Side-chain swaps in a minibinder against a DUF6998 protein

The binder covers a patch of strands and loops on a bacterial DUF6998 domain-containing protein, along with parts of the neighboring helices. This surface mixes charged side chains with aromatic rings and exposed backbone. No laboratory measurement is involved: every structure and outcome here is computed.

Target sequence: MITADRIQQLYDKYLELIRLEIVEFGVKPTEVRHLIGRLGEFHCALQVGGTLAHLANQHGFDVICRNGRRISVKTTAQATGFVPIGKATIDKVDDLMIIQYRDGALSTVYFGPIGPAAAAARYYDHVGKYELDISKARRLAPIATPVQV

Starting 93-residue binder: QNFTEDEIDEIFGAGPSPDEPDEPLSPKVAAGGQDNLDYAVAVLRSHGMDDLADRYQREYERRKREGKLGNRSLRKFMRKMMDEFYEERKRRQ

Each variant carries one swap and is compared with the baseline, the best design up to that point.

The first variant changes methionine 82 to arginine in the binder's helix 4, where the methionine rests against target Tyr124. The predicted result for binding is a loss relative to the baseline. The variant cannot be placed reliably on the target, but a charged group plausibly suits this spot less well than a nonpolar one.

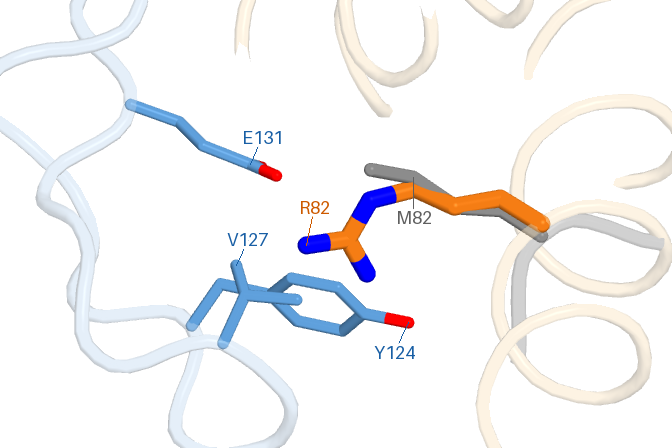
Methionine 82 (old side chain, gray) to arginine (new, orange), overlaid on the baseline pose, with target Tyr124, Val127 and Glu131 in blue. Here and below, any dashes link polar atoms that lie close in one sampled model; only those that persist from model to model count as bonds in the text.

Serine 17 to asparagine alters a binder loop residue that hydrogen bonds to target Ser135. Taken alone, this variant may well bind less tightly than the baseline, according to the prediction. Its position on the target is uncertain; the longer amide may not fit where the small hydroxyl does.

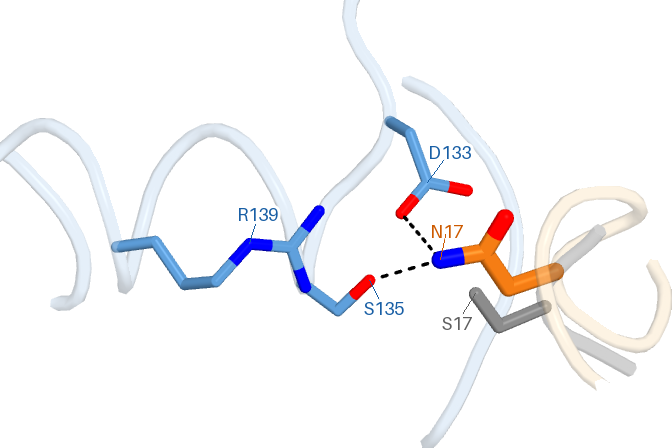
Serine 17 to asparagine, with target Asp133, Ser135 and Arg139.

Arginine 75 to alanine shortens a helix 4 side chain that forms a salt bridge with target Asp133. In predicted binding, the swap makes the binder inferior to the baseline. No dependable complex emerges, and the likely cause is that alanine cannot pair with the aspartate.

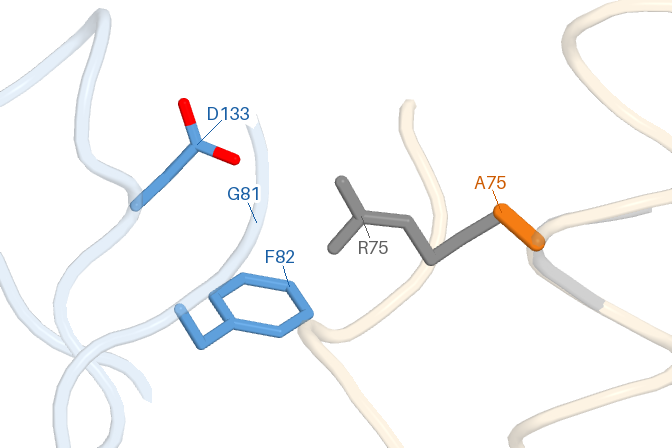
Arginine 75 to alanine, overlaid on the baseline pose, with target Gly81, Phe82 and Asp133.

Serine 17 to valine returns to the loop hydroxyl that bonds to target Ser135. The computed result is weaker binding than the baseline's, with no clear placement. Valine's side chain cannot hydrogen bond, whereas asparagine's can, so the two variants together suggest that serine's small size or particular geometry matters.

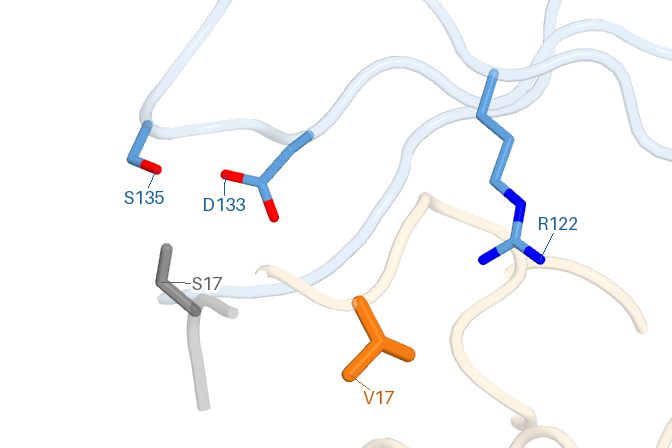
Serine 17 to valine, overlaid on the baseline pose, with target Arg122, Asp133 and Ser135.

Arginine 79 to alanine removes a helix 4 charge that pairs with target Glu131 but also lies near the positive target Arg122. On its own, this variant is expected to bind less tightly than the baseline. Its contacts are unresolved, but the salt bridge seems to be worth more than any relief from repulsion.

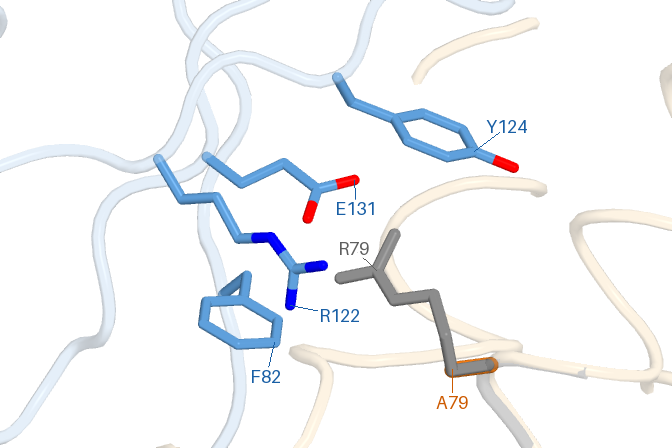
Arginine 79 to alanine, overlaid on the baseline pose, with target Arg122, Tyr124 and Glu131.

Glutamate 87 to arginine reverses a helix 4 charge that only grazes target His126. The swap presumably leaves the binder below the baseline in modelled binding. No reliable arrangement is found, and so faint an original contact does not explain the loss.

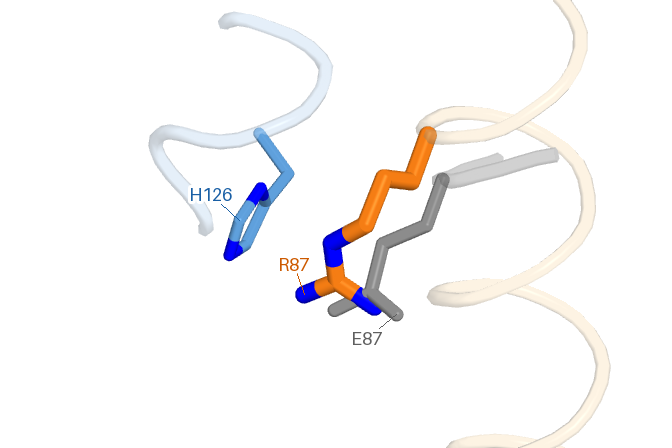
Glutamate 87 to arginine, with target His126.

Tyrosine 39 to glutamine replaces a helix 2 ring that lies against target Lys28, Thr30 and Glu31 and hydrogen bonds to that glutamate. The predicted result for binding is a large gain, and this variant becomes the baseline. Gln39 only brushes target Thr30, Glu31 and Arg33. Elsewhere, binder Asp6 adds a salt bridge to target Lys74 and contact with Pro84, while binder Asp35 settles against target Lys28. Removing the bulky ring may let the rest of the binder seat better.

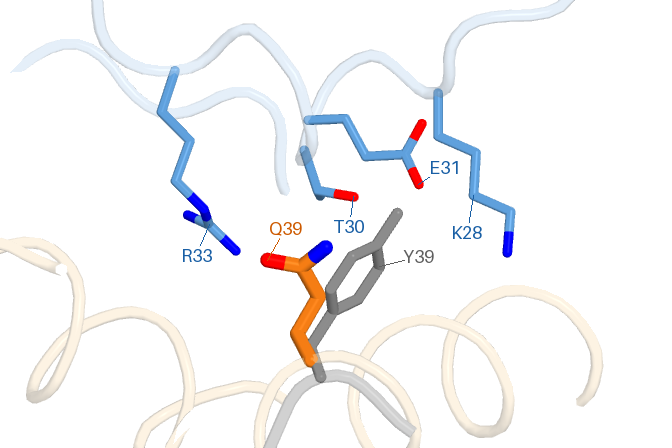
Tyrosine 39 to glutamine, with target Lys28, Thr30, Glu31 and Arg33.

Aspartate 9 to leucine changes a helix 1 residue that touches target Pro84 and pairs with target Lys129. Taken alone, the variant is predicted to bind far less tightly than the baseline. Leu9 contacts target Pro84, Tyr124, Val127 and Lys129, but the salt bridge is gone. The nearby binder loop gains hydrogen bonds to target Arg122, while binder Gly13 and Gly15 lose their backbone bonds to target Thr80, Gly81 and Phe82. The added nonpolar contact apparently cannot repay these losses.

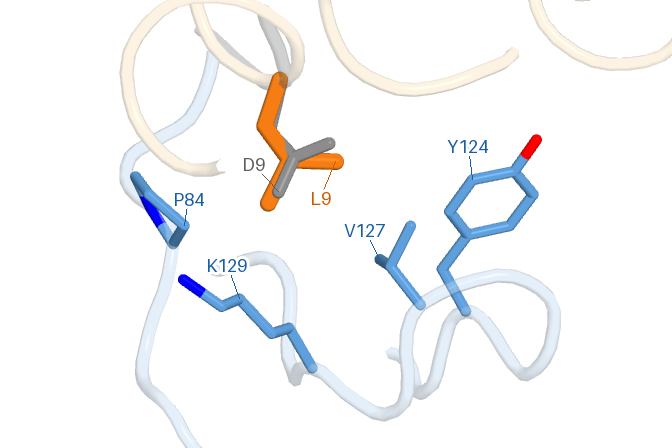
Aspartate 9 to leucine, with target Pro84, Tyr124, Val127 and Lys129.

Lysine 28 to glutamate reverses a charge in the binder's helix 2 that has no lasting contact with the target. In computed binding, the swap makes the binder far superior to the baseline, and it is carried forward with Gln39. Glu28 lies against target Ala79 and forms a salt bridge with target Arg102, probably supplying a new anchor. The binder loop also adjusts: Glu20 takes over from Asp19 in pairing with target Arg139, and Ser17 trades its bond to target Ser135 for contact with target Asp133.

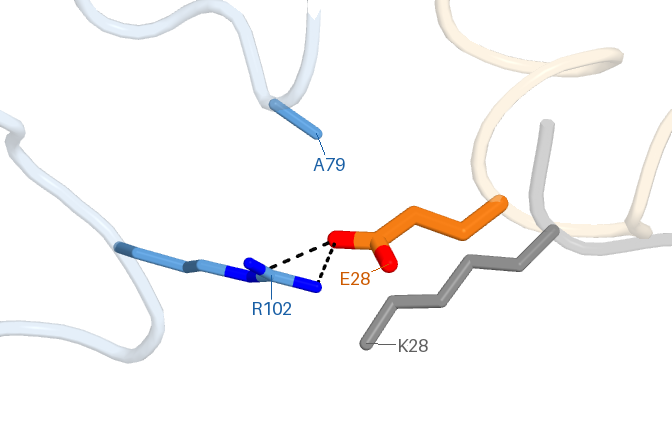
Lysine 28 to glutamate, with target Ala79 and Arg102.

Glycine 32 to glutamine adds a side chain at a helix 2 position that makes no consistent target contact. The predicted result is a large loss of binding relative to the baseline. Gln32 skims target Ala77, Gln78 and Ala79, while binder Gly13 and Gly15 lose their backbone bonds to target Phe82 and Gly81. The extra bulk may push the binder out of register with this stretch.

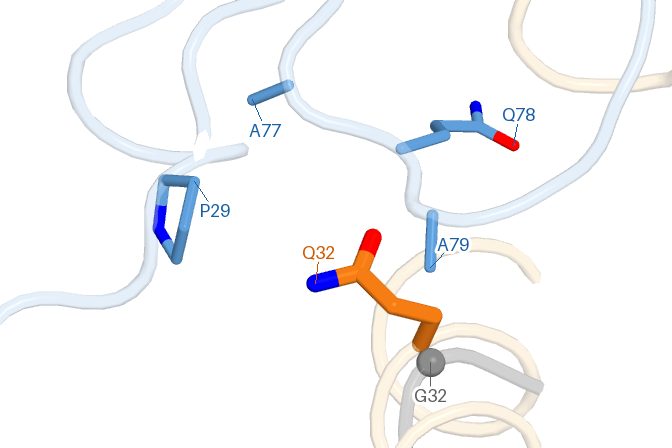
Glycine 32 to glutamine, with target Pro29, Ala77, Gln78 and Ala79.

Glutamate 10 to lysine alters a helix 1 residue that pairs with target Arg33 and hydrogen bonds to target Thr76 and, through backbone, Gln78. By itself, this swap is expected to make binding much weaker than the baseline's. Lys10 makes only glancing contact with target Gln78 and Phe82, and binder Glu87 loses a hydrogen bond to target His126. A site offering an arginine and a hydroxyl likely needs a carboxylate.

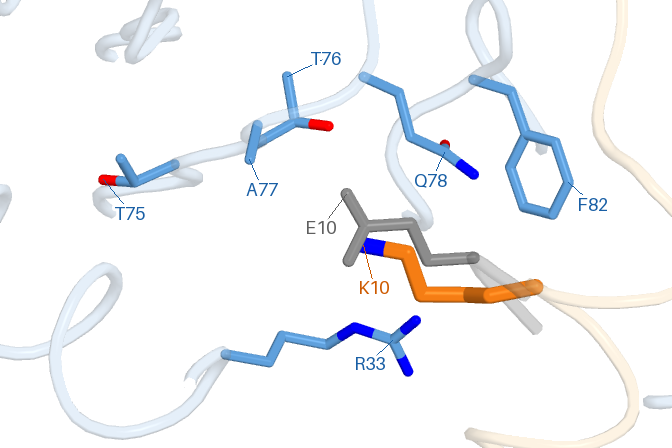
Glutamate 10 to lysine, with target Arg33, Thr76, Gln78 and Phe82.

Glutamate 28 to phenylalanine replaces the binder's acidic contact with target Ala79 and Arg102. In predicted binding, the variant is inferior to the baseline. The ring touches both residues but forms no salt bridge, and the bond from binder Glu87 to target His126 again disappears. Charge pairing thus appears to matter more here than filling the space.

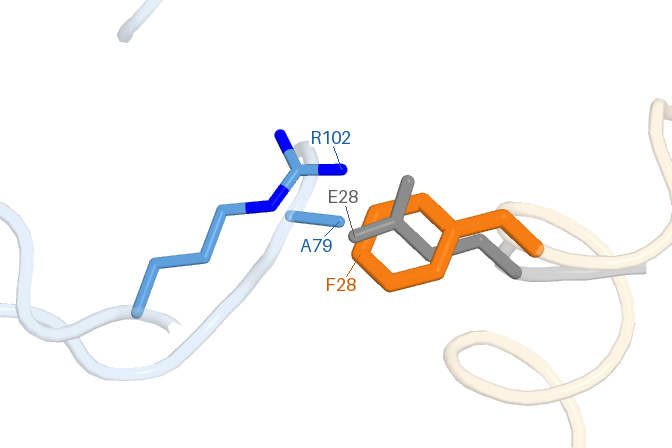
Glutamate 28 to phenylalanine, with target Ala79 and Arg102.

Aspartate 6 to tryptophan enlarges a helix 1 residue that bridges target Lys74 and Lys129 and touches target Pro84. The computed result for binding is a loss against the baseline. Trp6 keeps only the proline contact, and binder Met82 and Asp83 lose interactions with target Tyr124. Binder Glu5 picks up target Lys129, which seemingly does not make up for the two missing salt bridges.

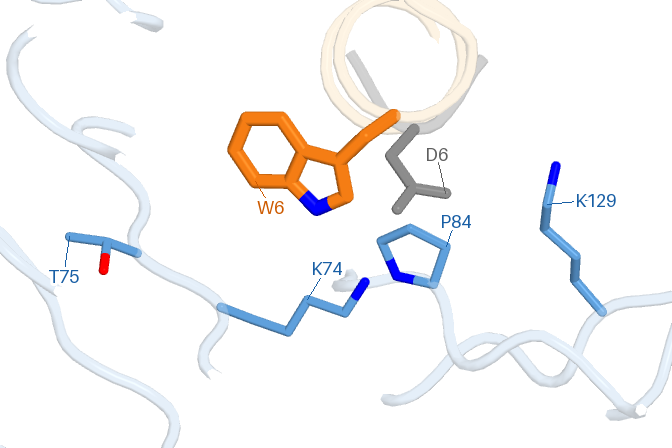
Aspartate 6 to tryptophan, with target Lys74, Pro84 and Lys129.

Isoleucine 11 to glutamate puts a charge at a helix 1 position in light contact with target Arg33 and Gln78. Taken alone, the variant is predicted to bind far less tightly than the baseline, and it has no trustworthy placement. The target contacts do not explain this; the isoleucine may instead support the binder's own fold.

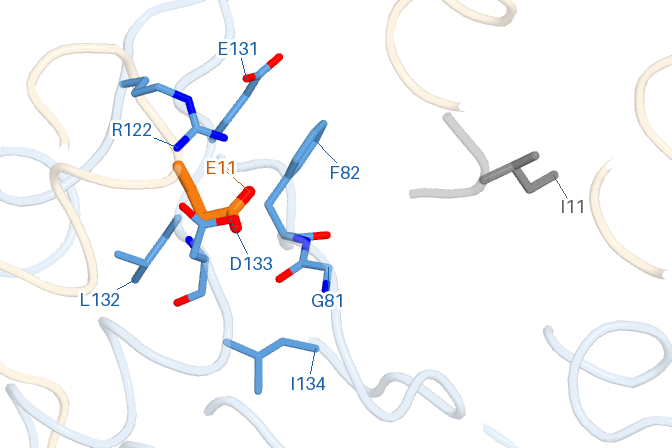
Isoleucine 11 to glutamate, overlaid on the baseline pose, with target Phe82, Arg122, Glu131 and Asp133.

Aspartate 35 to proline changes a helix 2 residue that lies against target Lys28 and forms a salt bridge with it. In modelled binding, the swap makes the binder far inferior to the baseline. The bound arrangement is uncertain, but proline removes the charge and probably distorts the helix too.

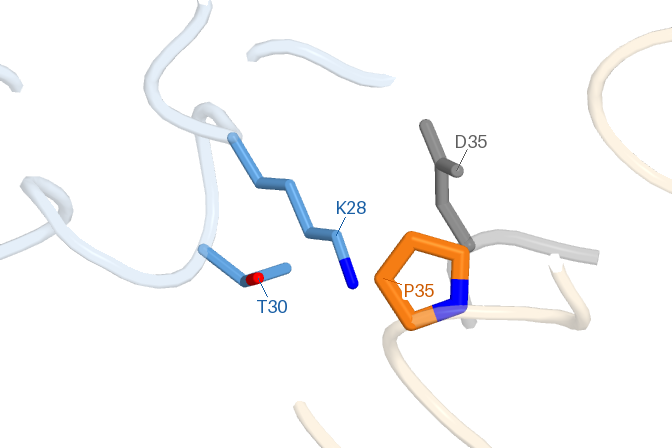
Aspartate 35 to proline, with target Lys28 and Thr30.

The best design carries tyrosine 39 to glutamine and lysine 28 to glutamate, and its predicted binding is far better than that of the start. In its confidently modelled complex, Gln39 rests on target Thr30 and hydrogen bonds to target Arg33.

Final sequence: QNFTEDEIDEIFGAGPSPDEPDEPLSPEVAAGGQDNLDQAVAVLRSHGMDDLADRYQREYERRKREGKLGNRSLRKFMRKMMDEFYEERKRRQ

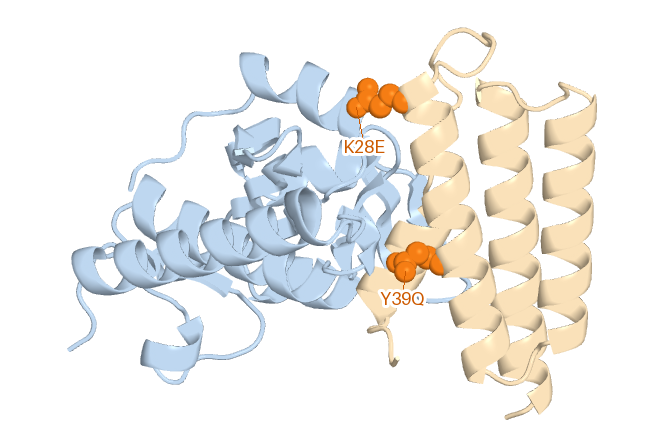
The final complex, with the target pale blue, the binder pale orange, and binder Glu28 and Gln39 as orange spheres.

The predictions favor acidic binder side chains opposite the target's basic ones: Asp6 at Lys74 and Lys129, Asp9 at Lys129, Glu10 at Arg33, Glu28 at Arg102, and Asp35 at Lys28. On helix 4 they favor Arg75 and Arg79 opposite target Asp133 and Glu131, and nonpolar Met82 against target Phe82 and Tyr124. Binder position 39 does better with glutamine than tyrosine, and position 17 with a small serine, which in the final complex bonds to target Asp133. The backbone bonds from binder Gly13 and Gly15 to target Phe82 and Gly81 also appear worth preserving.

The predictions disfavor trading the binder's salt bridges for hydrophobic contact, adding bulk at Gly32 and placing proline at position 35. They also disfavor an acid in place of Ile11 and an arginine in place of Glu87, so a light contact with the target does not mean that a position is free to change.